Biochemist: The target is an ECF-subfamily RNA polymerase sigma-70 factor from Niabella.

Target sequence: MKTEEITFIKGLKNGETLAYTRIYDLYHERLYSFVIRFVKVPELAEDILQEVFLTLWKVRERVDSEQSLQAYLYKISRNCVFKALKKNARQQQFRERIMAASGAGAKTASDEERLTWKEYENILTDAIDALPVQRRKVFKLCRDEGKTYDGVAAELGISKNTVKEHMVLATRAIKLHISKYVDFQSLLLFLVLSCM

Starting minibinder: SENEKLIKRIIKISEILPEYQKETISKIPQVAELIELSDEPDEEMIKFLSELKKGLVEITKEALSEIKKLIEKIKKNQ

Predicted structure:
Amino acid sequence: MKTEEITFIKGLKNGETLAYTRIYDLYHERLYSFVIRFVKVPELAEDILQEVFLTLWKVRERVDSEQSLQAYLYKISRNCVFKALKKNARQQQFRERIMAASGAGAKTASDEERLTWKEYENILTDAIDALPVQRRKVFKLCRDEGKTYDGVAAELGISKNTVKEHMVLATRAIKLHISKYVDFQSLLLFLVLSCM
Amino acid sequence: SENEKLIKRIIKISEILPEYQKETISKIPQVAELIELSDEPDEEMIKFLSELKKGLVEITKEALSEIKKLIEKIKKNQ
Repeated sequence: MKTEEITFIKGLKNGETLAYTRIYDLYHERLYSFVIRFVKVPELAEDILQEVFLTLWKVRERVDSEQSLQAYLYKISRNCVFKALKKNARQQQFRERIMAASGAGAKTASDEERLTWKEYENILTDAIDALPVQRRKVFKLCRDEGKTYDGVAAELGISKNTVKEHMVLATRAIKLHISKYVDFQSLLLFLVLSCM
Repeated sequence: SENEKLIKRIIKISEILPEYQKETISKIPQVAELIELSDEPDEEMIKFLSELKKGLVEITKEALSEIKKLIEKIKKNQ
């Protein structure tokens, strides 16, 4: 395995298309399985894989023969997936659609509407305060501080699966609490604030 | 009537906002996982994650603000 990989890396660095093809055949299915987890559209996943292998070819002379080729290909793949996720983030387009639907034209949001947000914050705060202490702590760390589930798990000394369970149960409890008092606007606020 | 038109606008915003939220909520854990798989802090990924979370709050606030304005217009037409 390591000897075969070293041979492919040497051929790749020498510009040998056969080595490049053998690397593609060896890794394509594994990298596809990784990429599809994030992009979910087969055609986009294949486009990303094309970019991954094109990048490998472009930088082939810089590949370290003592470095794991697999680790290097996954690093390229992570960067390509990130660029795709970033490119498809359409926040400004959604803002424009909302303004057009309201009839306000191209104007940005005004400061006069902060009172409505405050009312929803109070209802949400009450719902969060009704959570059990440990569950509330997990929910606040994920939402307010932007920590990953692994980061919260490490800080609190619990498993990542336990963090996920707390978030599911917190989300359910907050939804039930809010539904007693308000309609679809509270549900929208709940989804925003619970999505950590 | 004018109120029917205002109600249709509220309905349209209430359809658009969940679509945005669903797309953005699905990306947050994906970007977080990419950050965790990296051997070292990636400032661009971390900044993007922060921007997704911030936009989720701000765009929701803007949408709810527009709905409130439309509701107040309906109340005035009573």

Structural biologist: Every structure and effect we discuss is computed, not measured.

Biochemist: If the binder carried Y20A, Q21Y and E36Q, would its predicted binding get stronger?

Structural biologist: No, it would weaken sharply. Binder Y20 hydrogen-bonds to target Q91 and lies against F94; alanine keeps only the F94 contact. In a shifted pose, binder Y21 reaches target L187 and L188, while Q36 loses glutamate's faint contacts. Losing the ring at 20 may outweigh the gain.

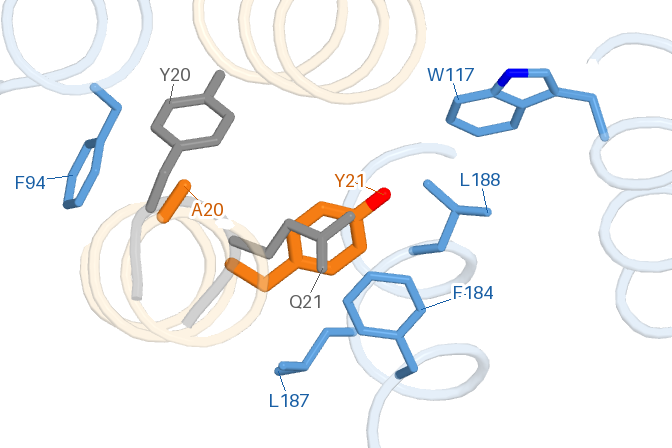
Q21Y and Y20A near target F94, L187 and L188, with old side chains gray, new ones orange and target residues blue. In every panel, a dashed line is a polar contact in that particular model; the text goes by what most predictions agree on, which may be fewer bonds.

Biochemist: How does Y20F, P29L and E66F compare with the start in predicted affinity?

Structural biologist: It outperforms the start and becomes the current lead. Binder F20 gives up the hydrogen bond but still covers target Q91 and F94. F66 trades a hydrogen bond to target S102 for contact spanning I98, M99 and S102, a largely greasy patch that plausibly suits a ring. L29 grazes target K175. The binder also repositions, and no swap can claim sole credit.

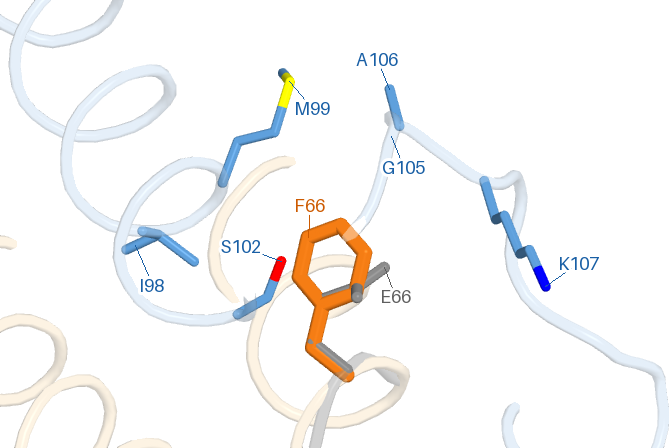
E66F beside target I98, M99 and S102.

Biochemist: Do E23D, Q30A and K69E improve complementarity?

Structural biologist: Yes, predicted binding improves, and all three join the current lead. Binder D23 preserves the salt bridge to target R90. A30 loses a hydrogen bond to target F38's backbone but still touches F38 and L85. E69 turns a like-charge encounter with target K107 into a salt bridge, a possible source of the gain, though the pose changes too.

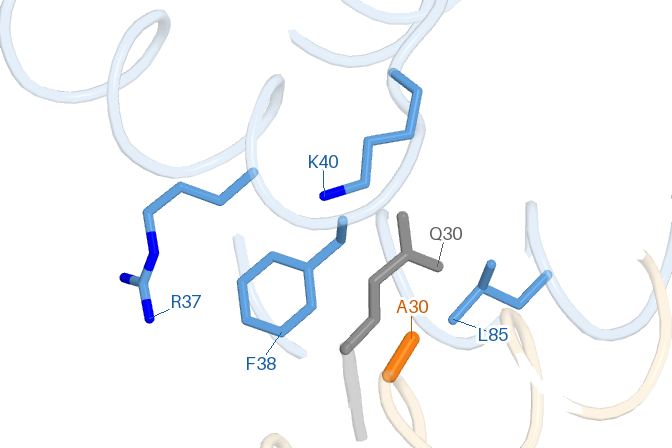
Q30A near target F38 and L85.

Biochemist: True or false: L34E, E44L and L64K strengthen predicted binding.

Structural biologist: False; it gets far weaker, with no reliable placement of the binder. In the current lead, binder L34 nestles among target F38, R78, V81 and F82, where burying a charge is probably costly. L44 cannot keep glutamate's salt bridge to target K86. Binder L64 only skims target E113.

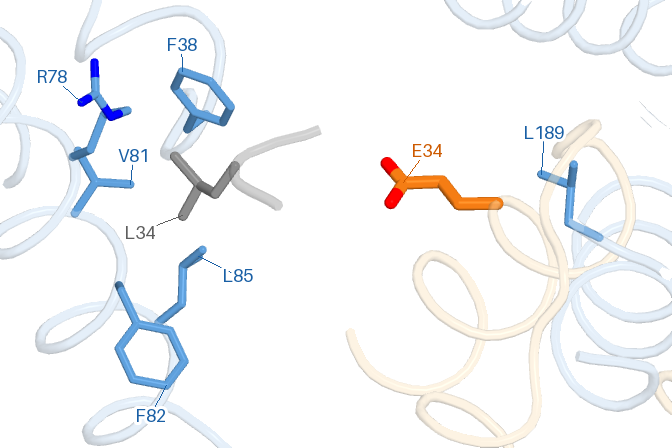
L34E laid onto the earlier pose, among target F38, R78, V81 and F82.

Biochemist: I'm deciding whether to order F20Y, I59E and L64H. Is it expected to bind better or worse than the current lead?

Structural biologist: Much worse. Binder I59 rests against target Q91 and R95; E59 instead pairs with R95 and touches F94. The restored Y20 meets F94 but not Q91, and H64 finds no partner. As the binder moves, its E19 and D23 lose target F94, so the new salt bridge apparently cannot compensate.

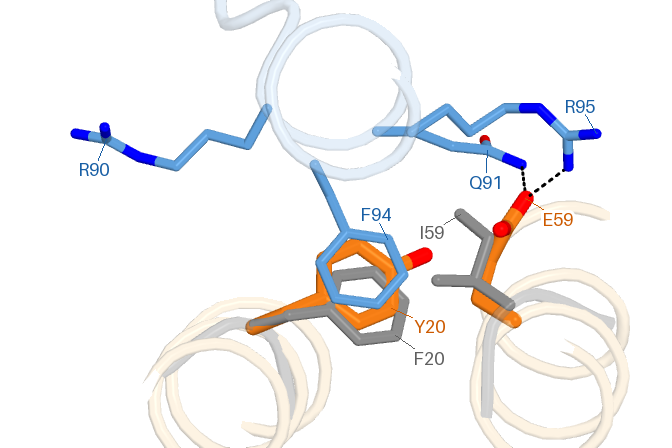
I59E and F20Y near target Q91, F94 and R95.

Biochemist: True or false: with R9Q, D23I and T24S, predicted binding falls below the current lead's.

Structural biologist: True, far below. Binder Q9 still touches target A101, and position 24 remains marginal. I23 keeps target F94 but forfeits the R90 salt bridge, while binder K53 ends up near like-charged target R143. Those electrostatic changes may contribute.

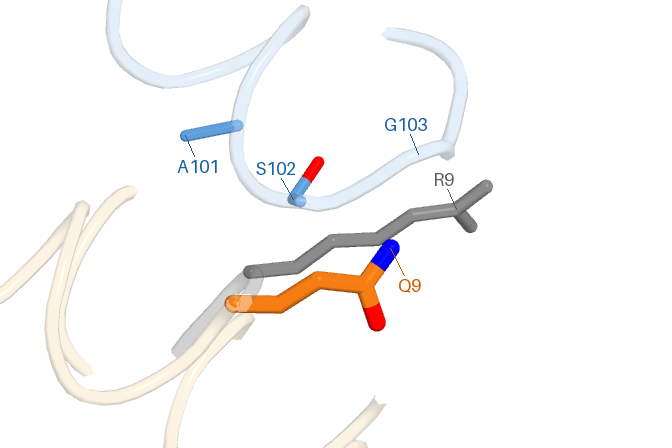
R9Q beside target A101 and S102.

Biochemist: Would R9N, E36Y and F66E make predicted binding stronger?

Structural biologist: No, much weaker. None of the new side chains holds a contact in the altered pose. Binder position 9 lets go of target A101, 36 loses a glancing touch with K164, and 66 abandons I98, M99, S102 and K107. That fits a preference for a ring at 66, without proving it.

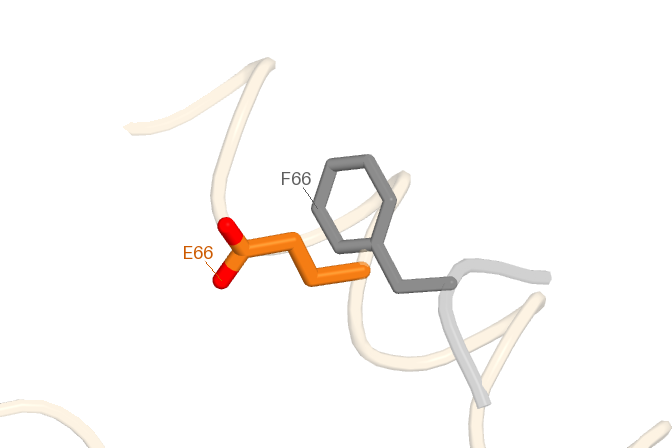
F66E, with no target residue close enough to be drawn.

Biochemist: How does the candidate with I25E, I28P and I59L compare in predicted affinity?

Structural biologist: It falls far short, and its placement is uncertain. Binder I25 and I28 have no consistent target partners in the current lead, but proline could disrupt their helix. Leucine also reshapes the side chain that meets target Q91 and R95. Contacts alone don't settle the cause.

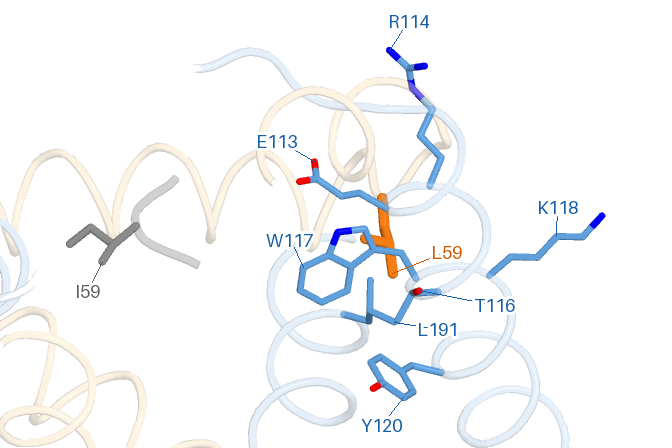
I59L laid onto the earlier pose, with target R114, W117 and Y120.

Biochemist: Do R9A, F48R and E62H improve complementarity?

Structural biologist: No, predicted binding worsens greatly, leaving no dependable pose. Binder F48 spans target F82, L85, K86 and A89, so arginine would bring positive charge to a mostly nonpolar patch beside a lysine. The other swaps remove the acid paired with target R95 and shorten the side chain touching A101.

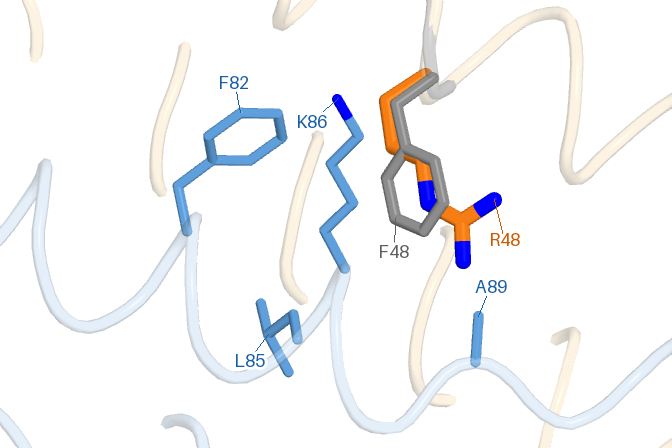
F48R laid onto the earlier pose, near target F82, L85, K86 and A89.

Biochemist: True or false: R9I, I25Y and L34F strengthen predicted binding.

Structural biologist: False; it is far weaker, again without a trustworthy pose. Phenylalanine at binder 34 may be too bulky for leucine's niche by target F38, V81 and F82. However, the arginine touching target A101 also goes, and the partnerless binder I25 grows, so blame is uncertain.

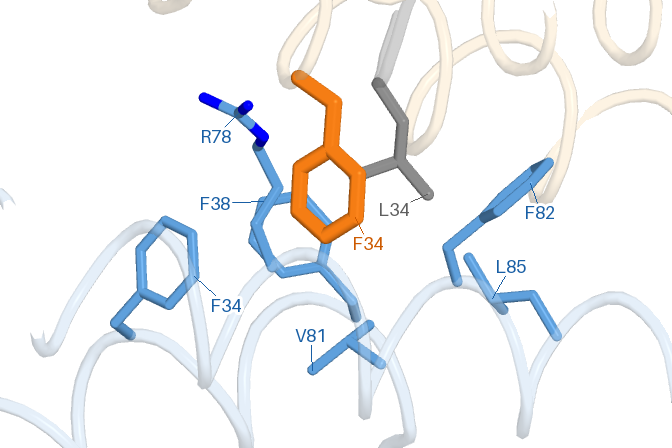
L34F among target F38, R78, V81 and F82.

Biochemist: Should I expect K27R, L29A and L52F to bind better or worse?

Structural biologist: Worse. Binder R27 adds hydrogen bonds to the backbone of target L85 and N88, but sits near positive R90. F52 retains a backbone hydrogen bond to target Q91 and now leans on it and A89; position 29 stays unengaged. Meanwhile the binder shifts and its F48 loses target L85 and A89, perhaps cancelling those gains.

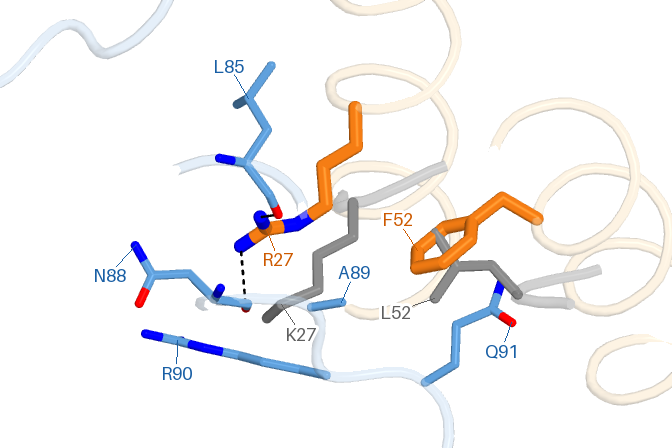
K27R and L52F near target L85, N88, A89, R90 and Q91.

Biochemist: True or false: R9V, V57N and L64N lower predicted binding.

Structural biologist: True, considerably. Binder V9 only brushes target A101 and S102, while N57 and N64 skim target L193 and W117, hydrophobic partners ill suited to asparagine. In the rearranged complex, binder I13 exchanges target A101 and S102 for I98, and binder E19 leaves F94.

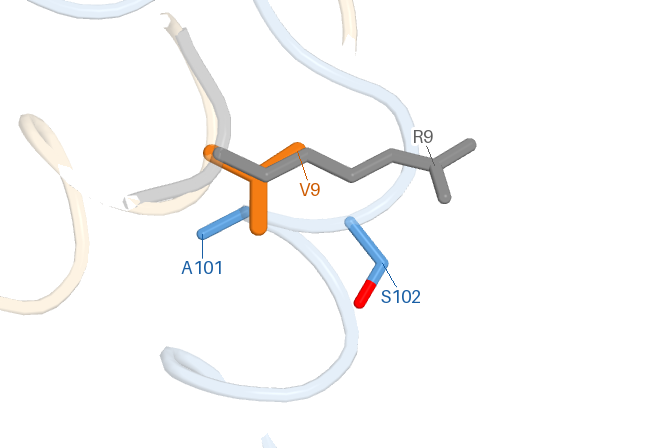
R9V near target A101 and S102.

Biochemist: With I13N, Q21D and I25F, would predicted binding get stronger?

Structural biologist: No, it would weaken greatly, and no convincing pose emerges. Binder I13 sits against target A101 and S102, and a smaller, polar asparagine may fill that spot poorly. Binder positions 21 and 25 lack stable target contacts in the current lead, so their part is unclear.

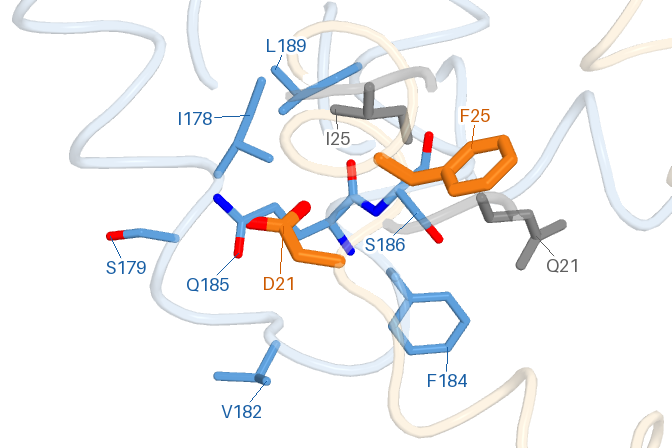
I25F and Q21D laid onto the earlier pose, near target I178, F184 and Q185.

Biochemist: How does E43S, K53M and V57I compare in predicted affinity?

Structural biologist: It outperforms the current lead and replaces it. Previously unengaged, binder position 43 now hydrogen-bonds to the backbone of target D144 and G146, and 57 meets L124. Where binder K53 touched target L193, methionine fits against I128 and I174. The binder resettles, bringing its I25 and I28 onto target I178. Exchanging charge for hydrophobic bulk plausibly helps engage this surface.

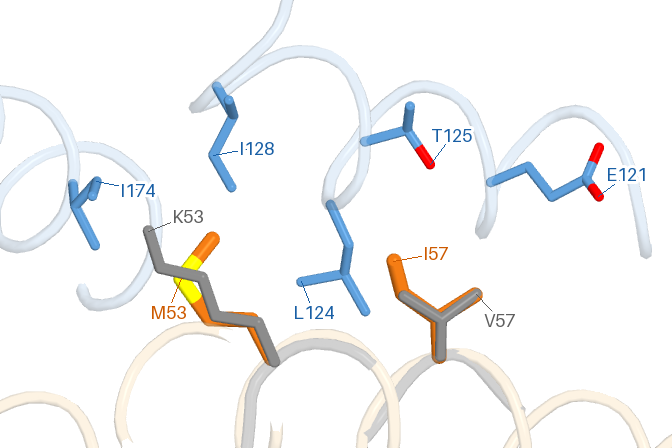
K53M and V57I near target L124, I128 and I174.

Biochemist: Do S14A, E44D and I57F improve complementarity?

Structural biologist: No, predicted binding is essentially unchanged, so the current lead stays. Binder A14 gains target L188, and F57 keeps L124. The shorter D44 retains target F82 but loses the K86 salt bridge. Gains and losses may balance.

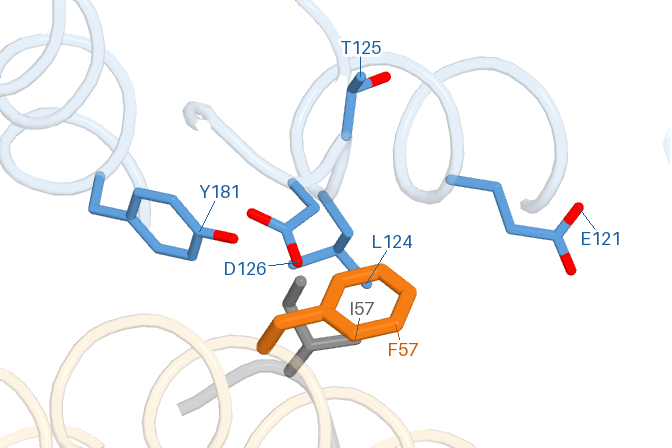
I57F beside target L124.

Biochemist: True or false: R9K, E19G and E69F strengthen predicted binding.

Structural biologist: False; it gets weaker. Binder G19 loses the salt bridge to target R97 and most contact with F94, and glycine may loosen the helix. K9 moves from target A101 to S102. Binder E69 by now only grazes target K107 and A109, and phenylalanine finds nothing there.

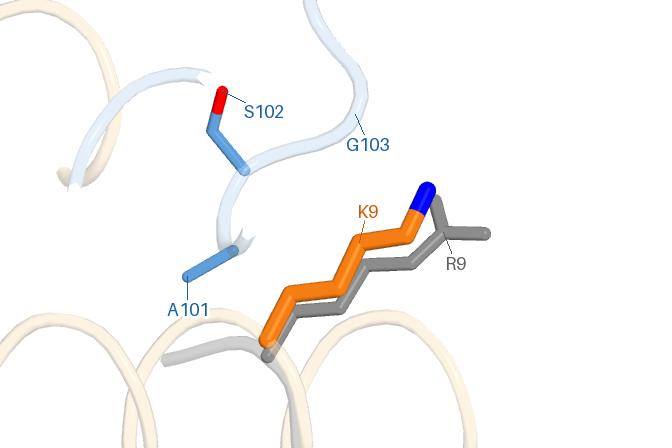
R9K near target A101 and S102.

Biochemist: Which design comes out best overall?

Structural biologist: The one carrying Y20F, E23D, P29L, Q30A, E43S, K53M, V57I, E66F and K69E. It is predicted to bind far better than the start, with a confidently modelled interface.

Its sequence: SENEKLIKRIIKISEILPEFQKDTISKILAVAELIELSDEPDSEMIKFLSELMKGLIEITKEALSFIKELIEKIKKNQ

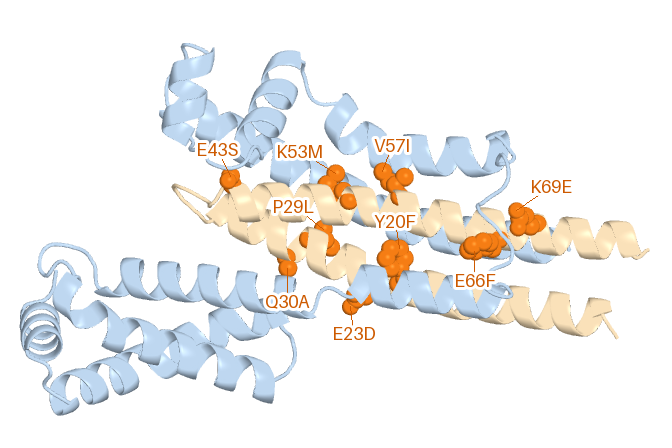
The final complex, with the target pale blue, the binder pale orange and side chains that differ from the start as orange spheres.

Biochemist: What does this target want from a binder?

Structural biologist: The predictions favor hydrophobic coverage of several patches, though swaps came in groups, so individual preferences are inferred. Binder L34 and F48 cover the region around target F82. Binder I13, I16, F20, I59 and F66 follow the target helix from Q91 to S102, with rings favored at 20 and 66. Binder M53 and I57 meet target I128, I174 and L124, while binder I25, I28 and L29 gather around target I178.

Acids suit the target's basic residues: binder E19 pairs with R97, E36 with R172 and K175, E44 with K86, and E58 and E62 with R95. A small hydroxyl at binder 43 reaches the backbone of a target loop.

The predictions argue against charge at binder 34, 48 or 59, extra bulk at 34, proline at 28, and stripping the side chains at 19 or 20. Every candidate replacing binder R9 also fares worse, though always alongside other swaps. A new hydrogen bond or salt bridge does not seem worth disturbing the packing around it.